Redesigning a minibinder against a fungal peptidase A4 protein

Our target is the peptidase A4 family-domain-containing protein from Coniochaeta sp. 2T2.1.

Target sequence: MKFTAILSAAILATTALAVPHPTVRKSSHHRRTLGARNEQSDDWAGGVTQAGEGETFNNVAGTFKIPDVGDDEDAAGAVTIWVGVDGWSNQDPVVQAGVDIVRDDDGDVTYKAWTEWTPDPPSYIGEGDFAFTAGDTIKVEVHVEPGSTSGQAIFTNGDESYTADFSGSAGARGHEVEWIVERIRGVEDTPDTGNLLDFGTIDITDTSVAPVIAVDMKNAQGGLGATTALDGNKVTVTWQSG

Starting binder: RPFYLLYSWSREELEEFFEANPELEELKEAVLKYKEARKTLDPESPRFQEISEELKEKFREYYPPIREALER

The two are predicted to dock like this:
């Protein structure tokens, strides 16, 4: 029913947006700003770029600072930050790598790097292989050739780096790349509205290509859980209280 | 729905799915073992990684029928 790292509503479903001002046609210069609406997703916020006709991607990269989510015993939750090849228009597969941030019921925060080739479950990377914590700036890369069932993720924290080989059943297509902050849904018996940690603002910088599609994350109350701004080779994702 | 991750489904959803697709019984066993491991084991532990690899192997073995069944 759900994919942990996959958009539960496919990108082709355009959500009608509430427009805060009426779009009144003027004789000048409003078409760029008035026509630009972020896409919406139940679980994704971030940036996407699709390959042009007859073109493909074979890598994606981004750099971001690990947010400090605090230790609130009454507000368990999670968030994942990742980069991927494929997954926006087609999710068979999504070839992705990133980090999970989880605050448990005791307020303890854990940080786990991972790779995933959907529909396989994620493979977690141990602290002995790649260590990081809040405040660290990390780079994540995914390298995969179109058609391949195997690829590499590269995690960099300062002078330390780790290369993870990973694979899956479906061949990568290379049709799009993305930089995503995602709501991790619960597994068994967890409400579908899993608590999105207040990560403040995440800047994903030095993106391997400029993001083109901005995606906002919806919340269960009809508002937004996170919003996205694009600026050249930077994606800024901001947590929203609703 | 070919992209839904079976290991994130509820027990009820899994039982319905595998009841309708009995040829996938070995996959069901791997999925349930993984779900229990996710609740009880450290994801960095060697035992969890072993269980995760077993599930991945089953996904590869059954991939075409899994995809077909999920599209129904």
């Amino acid at each position: 029913m759900k994919f942990t790292a996959i958009l539960s509503a496919a990108i082709l479903a355009t959500t009608a947006l509430a427009v805060p001002h009426p779009t009144v046609r003027k004789s000048s210069h409003h078409r760029r700003t008035l026509g630009a609406r972020n896409e919406q997703s139940d679980d994704w916020a971030g940036g996407v770029t699709q390959a042009g006709e007859g073109e493909t991607f074979n890598n994606v990269a981004g750099t971001f600072k690990i947010p400090d989510v605090g230790d609130d015993e009454d507000a368990a939750g999670a968030v994942t930050i990742w980069v991927g090849v494929d997954g926006w228009s087609n999710q068979d597969p999504v070839v992705q790598a990133g980090v999970d941030i989880v605050r448990d019921d005791d307020g303890d925060v854990t940080y786990k790097a991972w790779t995933e080739w959907t529909p396989d479950p994620p493979s977690y990377i141990g602290e002995g292989d790649f260590a990081f914590t809040a405040g660290d700036t990390i780079k994540v890369e995914v390298h995969v050739e179109p058609g391949s069932t195997s690829g590499q993720a590269i995690f960099t924290n300062g002078d330390e780096s780790y290369t993870a080989d990973f694979s899956g059943s479906a061949g990568a297509r290379g049709h799009e790349v993305e930089w995503i902050v995602e709501r991790i849904r619960g597994v068994e018996d967890t409400p579908d509205t899993g608590n999105l940690l207040d990560f403040g603002t995440i800047d994903i910088t030095d993106t391997s290509v400029a993001p083109v599609i901005a995606v906002d994350m919806k919340n269960a109350q009809g508002g937004l859980g996170a919003t996205t701004a694009l600026d050249g080779n930077k994606v800024t994702v901001t947590w929203q209280s609703g | 729905r070919p992209f839904y991750l079976l290991y994130s489904w509820s027990r009820e959803e899994l039982e319905e799915f595998f009841e309708a697709n009995p040829e996938l019984e070995e996959l069901k066993e791997a999925v349930l073992k993984y779900k229990e491991a996710r609740k009880t084991l450290d994801p960095e532990s060697p035992r969890f990684q072993e269980i995760s690899e077993e599930l991945k192997e089953k996904f590869r073995e059954y991939y075409p029928p899994i995809r077909e069944a999920l599209e129904r």

Every structure and outcome here comes from computation, so better and worse refer to predictions, never to measured affinities.

We begin with F3Y+L5Y+P43I+Y63R, which is predicted to be damaging. All four mutations sit in binder loops, adding two phenolic side chains, removing a proline and introducing a positive charge. Neither the starting design nor this mutant can be placed reliably on the target, so we have no contacts to explain the drop. The starting design is the current lead.

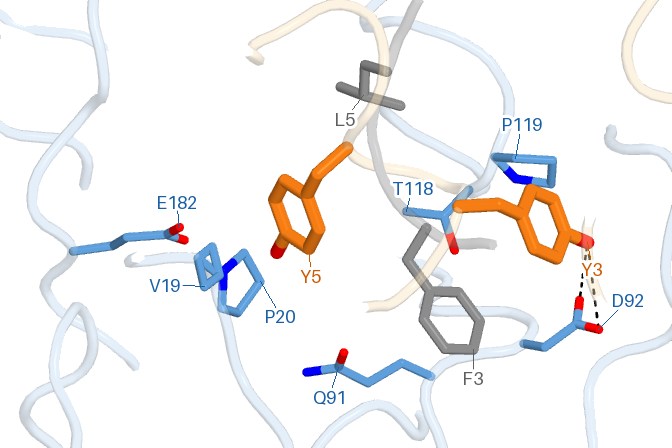
L5Y and F3Y near target Gln91, Asp92, Thr118 and Pro119, with old side chains gray, new ones orange and target residues blue. Each close-up shows one of several predicted models, with close polar atoms joined by dashes; only those that persist from model to model count as bonds in the text.

With L5M+W9V, computed binding goes down. In the binder's opening loop, leucine becomes the more flexible methionine and a large tryptophan shrinks to valine. The placement stays uncertain.

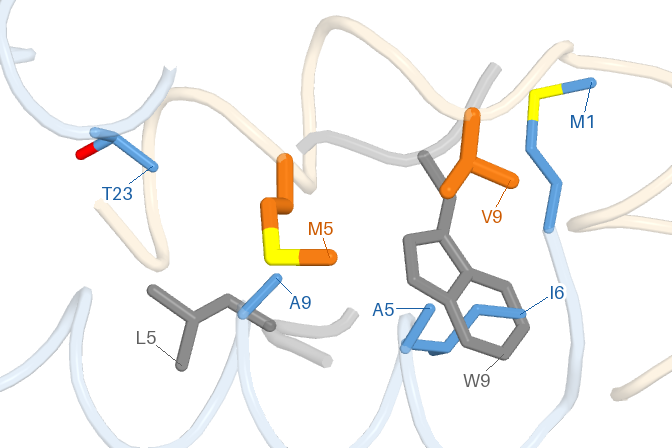
L5M and W9V near target Met1, Ala5 and Ile6, with the old binder overlaid on the new pose.

Next, S8A+R38L+E44F+F48N is predicted to be damaging. It removes a loop hydroxyl, replaces charges in helix 2 and the following loop with hydrophobic groups, and puts a small amide in place of a helix 3 ring. Again, there is no dependable interface to interpret.

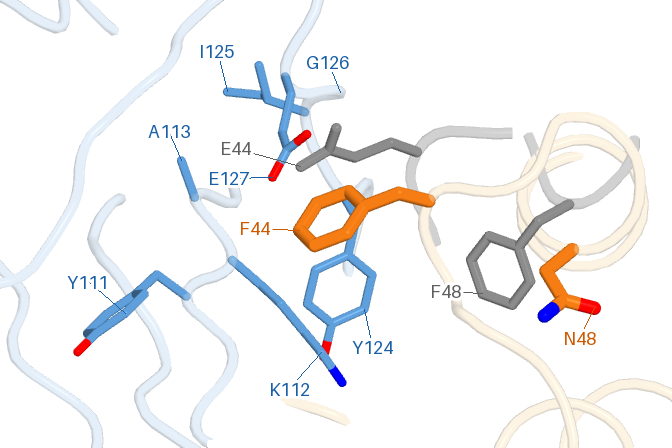
E44F and F48N near target Lys112, Tyr124 and Gly126.

For R1Q+R67K, computed binding goes down as well. The binder's first residue loses its side-chain charge, while position 67 in helix 4 stays positive. With no settled pose, the cause is unclear.

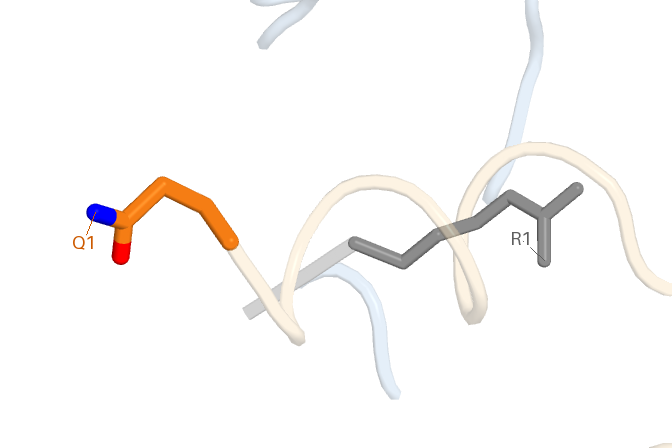
R1Q, with the old binder overlaid on the new pose and no target residue close enough to draw.

The pair F3M+S8I is predicted to be damaging. A ring and a small polar group in the opening loop both become aliphatic, and the binder still finds no definite site.

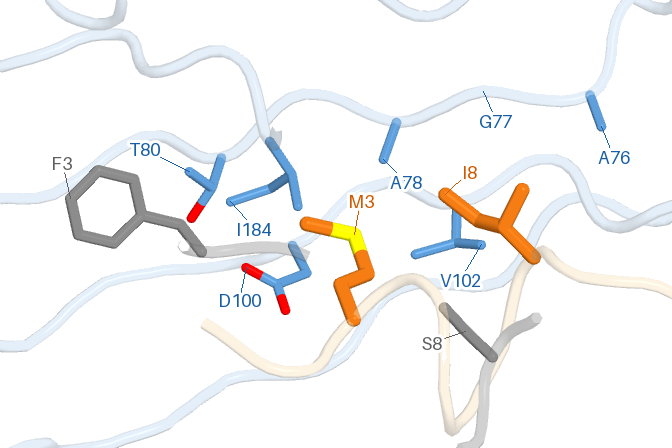
F3M and S8I near target Thr80, Val102 and Ile184, with the old binder overlaid on the new pose.

Try Y4M+W9V, and computed binding goes down. That loop loses two aromatic side chains. W9V has now appeared in two poorer mutants, but never alone, so we cannot single it out.

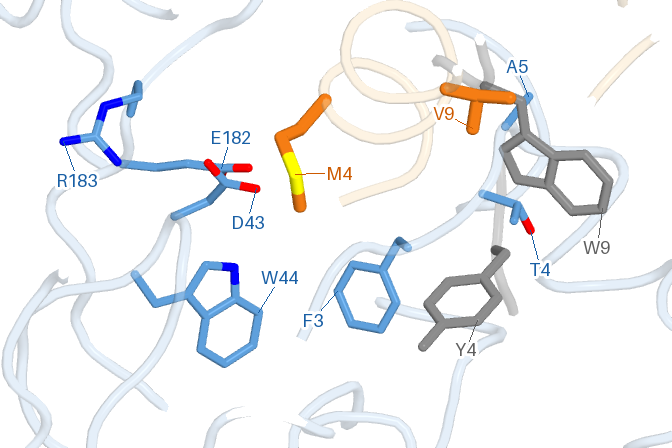
Y4M and W9V near target Phe3, Trp44 and Arg183, with the old binder overlaid on the new pose.

L5I+P43Q is also predicted to be damaging. One loop gets an isomer of leucine, and another trades a rigid proline for a flexible amide. The docking remains too uncertain to tell us why this hurts.

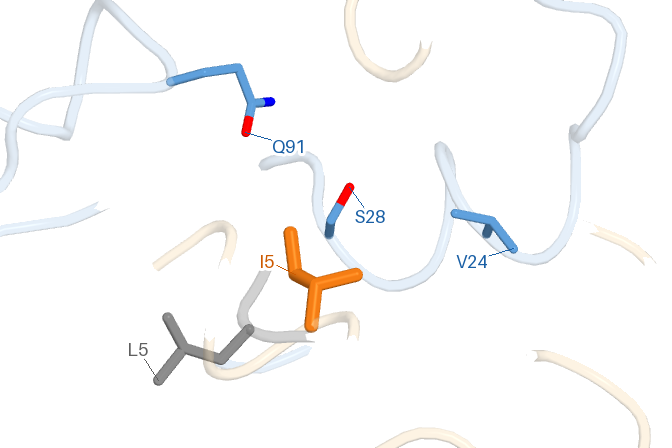
L5I near target Val24, Ser28 and Gln91, with the old binder overlaid on the new pose.

Now take R38K+P43T+R60H+Y63F. Computed binding goes up, and a credible pose appears where there was none. The binder's Lys38, in helix 2, and Thr43, in the following loop, both lie against target Tyr124. His60 in helix 3 hydrogen-bonds to target Ser169, and Phe63, in the loop beyond, rests on target Pro119, Ser169 and Ala170.

The chemistry is plausible: lysine's methylenes and threonine's methyl can cover an aromatic ring, histidine can pair with a serine hydroxyl, and phenylalanine suits a largely nonpolar patch. The four mutations arrive together, so we cannot divide the credit. All are carried forward in the current lead.

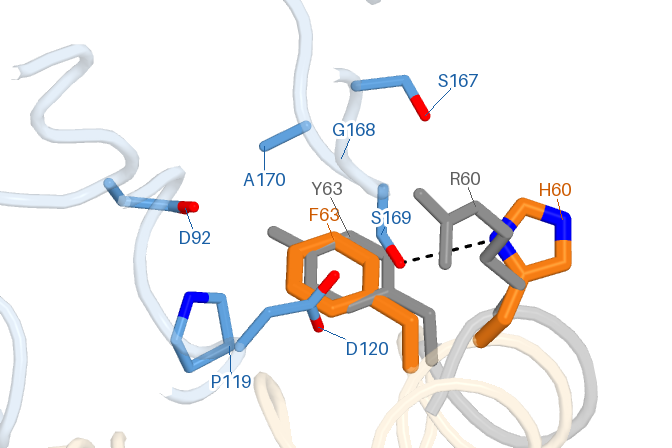
Y63F and R60H near target Pro119, Ser169 and Ala170.

On that background, R1E+Y4T+L6H+F48E is predicted to be severely damaging, and the pose is no longer trustworthy. The binder's Arg1 and Leu6 have no steady target contacts to lose. Its Tyr4, however, lies against target Gln91, Thr118 and Pro119, and its Phe48, in helix 3, against target Tyr124. Replacing those rings with a small threonine and a charged glutamate probably strips packing from two separate patches.

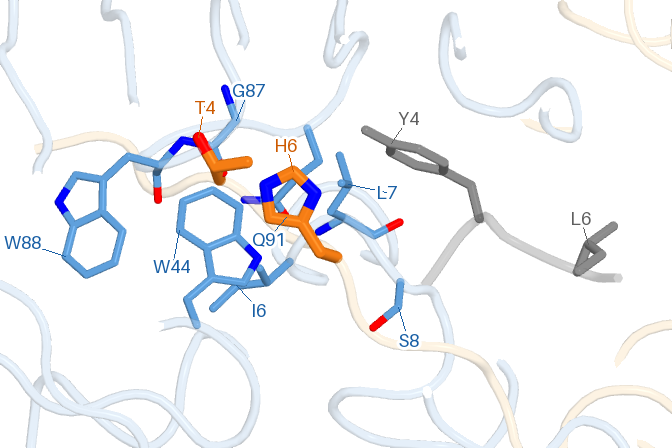
Y4T and L6H near target Trp44, Trp88 and Gln91, with the mutant overlaid on the earlier pose.

With P2Y+F3T+L55F+E71D, computed binding goes down sharply and the placement becomes uncertain. In the current lead, binder Pro2 has no lasting contact, binder Phe3 and Glu71 of helix 4 both touch the target's own Phe3, and Leu55 in helix 3 sits on target Pro121. A bulkier ring at 55 might crowd that proline, and shorter side chains at 3 and 71 might lose their reach, but none is tested alone.

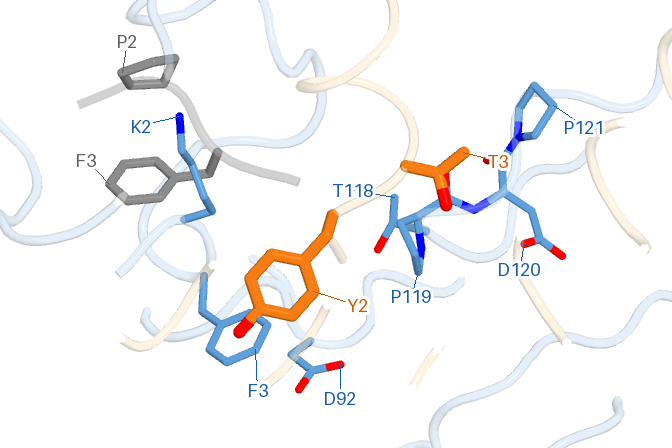
F3T and P2Y near target Phe3, Asp92 and Pro119, with the mutant overlaid on the earlier pose.

K39N+E71I is predicted to be damaging, again leaving no reliable pose. The binder's Lys39, in helix 2, lies along target Glu188 and forms a salt bridge with it. Asparagine is shorter and neutral, so it cannot keep that charge pair. This is a likely cost, although the change at 71 also alters a contact with target Phe3.

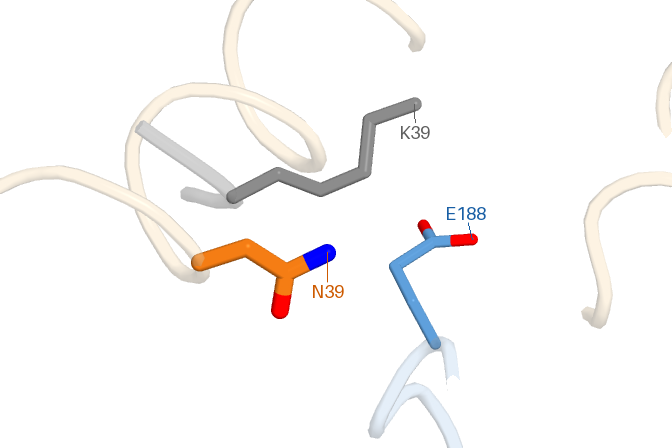
K39N beside target Glu188.

For F3L+K35V, computed binding goes down and the docking is unsettled. Leucine removes the ring that meets target Phe3. In helix 2, binder Lys35 donates a hydrogen bond to the backbone of target Val187, which a valine side chain cannot do. Valine is also a poorer helix former, so the mutation at 35 may cost in two ways.

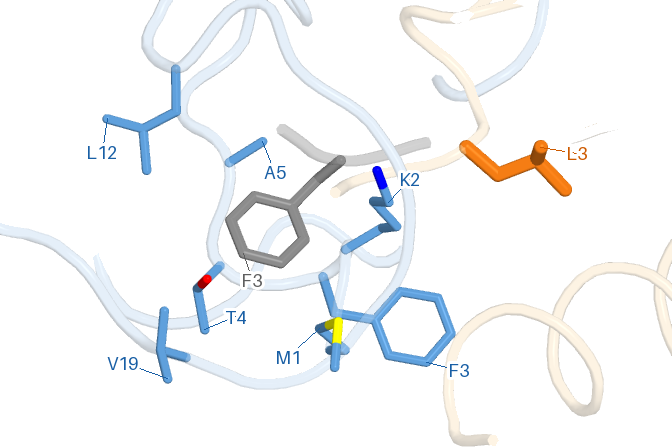
F3L near target Lys2, Phe3 and Val19, with the mutant overlaid on the earlier pose.

Then comes F3T+L5Q, which is predicted to be advantageous. The pose shifts. Binder position 3 leaves target Phe3 and, as threonine, just brushes Gln91 and Asp92. Where Leu5 only grazed target Ser8, Gln5 hydrogen-bonds to Glu116, on a target strand, and leans on Thr118. An amide can donate to a carboxylate as leucine cannot, which may help offset two losses: binder Tyr4's contact with Thr118 and binder Arg67's salt bridge to Asp92.

Notice that F3T also appeared in a much poorer mutant. Its companions matter, and the ring at position 3 is evidently dispensable here. Both mutations join the current lead.

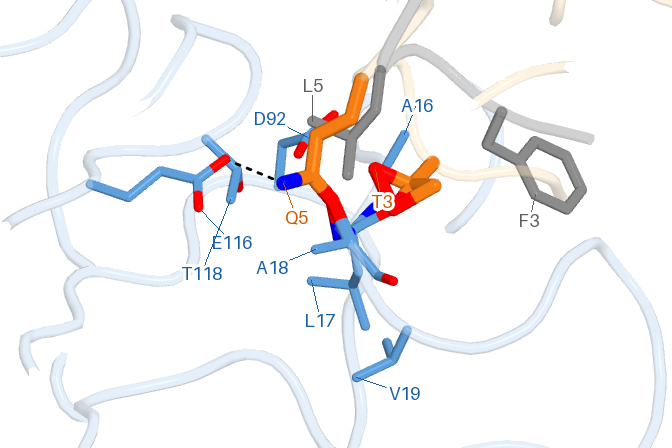
F3T and L5Q near target Asp92, Glu116 and Thr118.

With S52R+F59D, computed binding goes down steeply, and no convincing pose remains. Both positions are in helix 3. The binder's Ser52 skims target Pro121 and Pro122, while its Phe59 covers Pro119 and Pro121. These prolines offer nonpolar rings with no charge to pair with, so a long arginine and an aspartate are probably both ill suited to them.

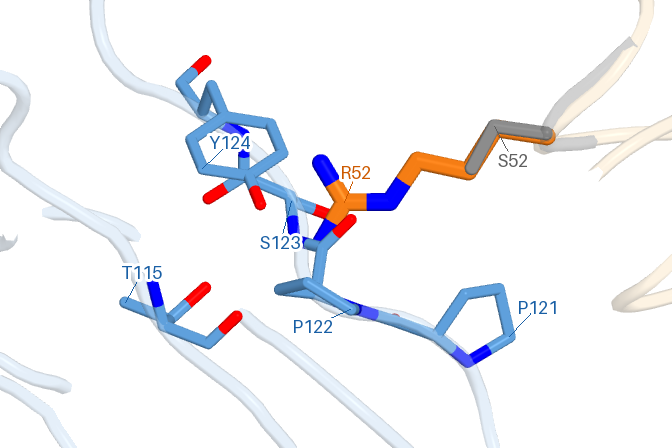
S52R near target Pro121, Pro122 and Tyr124, with the mutant overlaid on the earlier pose.

T3N+F59I is predicted to be strongly advantageous. Binder position 3 remains peripheral, now grazing target Gln91 and Arg185 instead of Gln91 and Asp92. Ile59 keeps a nonpolar contact with target Pro119 but gives up Pro121. Those local changes hardly explain so large a gain.

The pose shifts, though. Binder Ser8 now meets target Arg185, and binder Lys35 lies against Val187 and forms a salt bridge with Glu188. Meanwhile, binder Gln5 loses its contact with Thr118, and binder Lys38 its hydrogen bond to Tyr124. The benefit may come from this reseating against the target loop around Val187, though we cannot assign it to either mutation. Both enter the current lead.

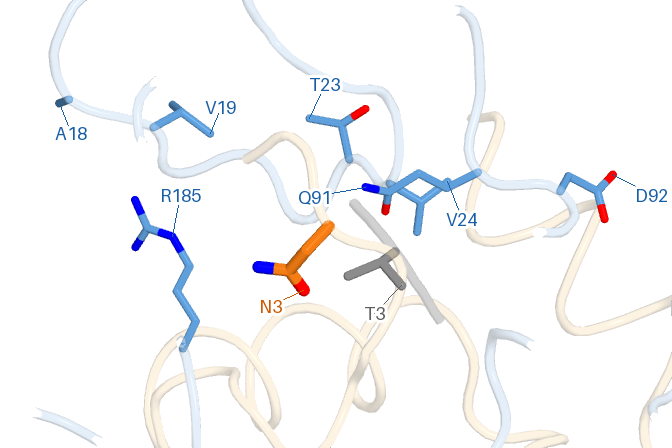
T3N near target Gln91, Asp92 and Arg185.

For P2A+S8L, computed binding goes down. The backbone of binder Pro2 hydrogen-bonds to target Gln91, whereas Ala2 makes only glancing contact, perhaps because proline holds the loop in a suitable shape. Binder Ser8 fits against target Arg185 and Gly186, but the larger leucine merely brushes Arg185. The binder also moves, and its Lys39 loses contact with Val187 and Glu188, salt bridge included. Neither mutation is kept.

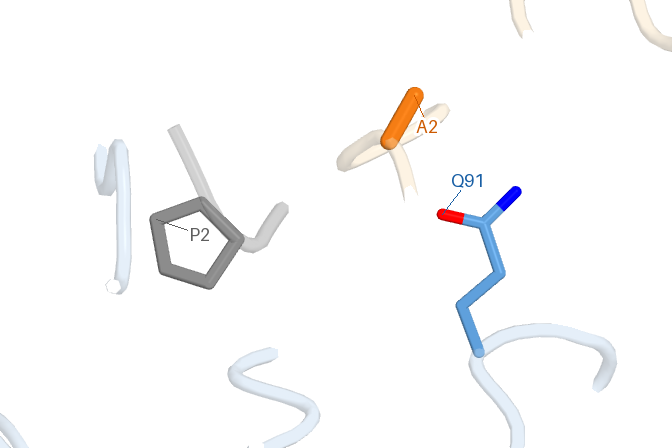
P2A beside target Gln91, with the old binder overlaid on the new pose.

The best design overall therefore carries F3N+L5Q+R38K+P43T+F59I+R60H+Y63F. Its predicted binding is far better than that of the starting design, and its interface is modelled with confidence.

Final binder: RPNYQLYSWSREELEEFFEANPELEELKEAVLKYKEAKKTLDTESPRFQEISEELKEKIHEYFPPIREALER

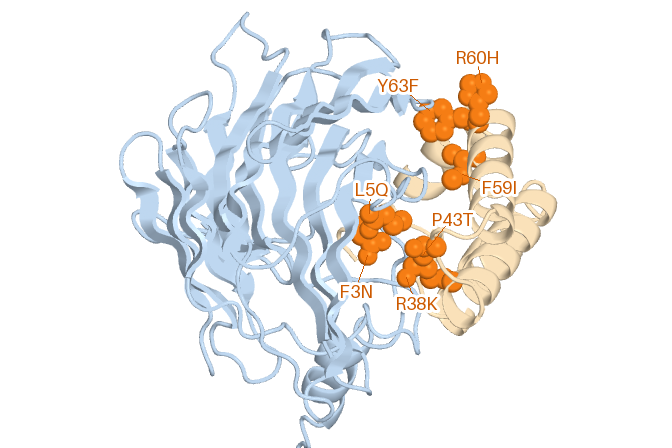
The whole final complex, with the target pale blue, the binder pale orange and side chains that differ from the start as orange spheres.

So what does this target want? The predictions favor nonpolar cover for its loop from Pro119 to Tyr124. Binder Ile59 and Phe63 meet Pro119; Tyr7, Tyr34 and Leu55 meet Pro121; and Phe48, Thr43 and the stem of Lys38 meet Tyr124. Beside that surface, they favor long positive side chains facing acids: binder Lys35 and Lys39 with target Glu188, Lys38 with Asp192, and Arg67 with Asp92. Binder Glu44 supplies the reverse pairing with target Lys112.

Polar contacts complete the modelled interface. Binder Gln5 and Tyr7 hydrogen-bond to target Glu116, His60 to Ser169, and the backbones of Pro2 and Tyr4 to Gln91, while a small Ser8 fits beside Arg185 and Gly186.

The predictions argue against placing charges at binder positions 48, 52 and 59, shortening the lysines at 35 and 39, losing the ring at 4 or the proline at 2, and adding bulk at 8 or 55. Each warning comes from mutations made in combination, so treat it as an inference about what the predictions favor.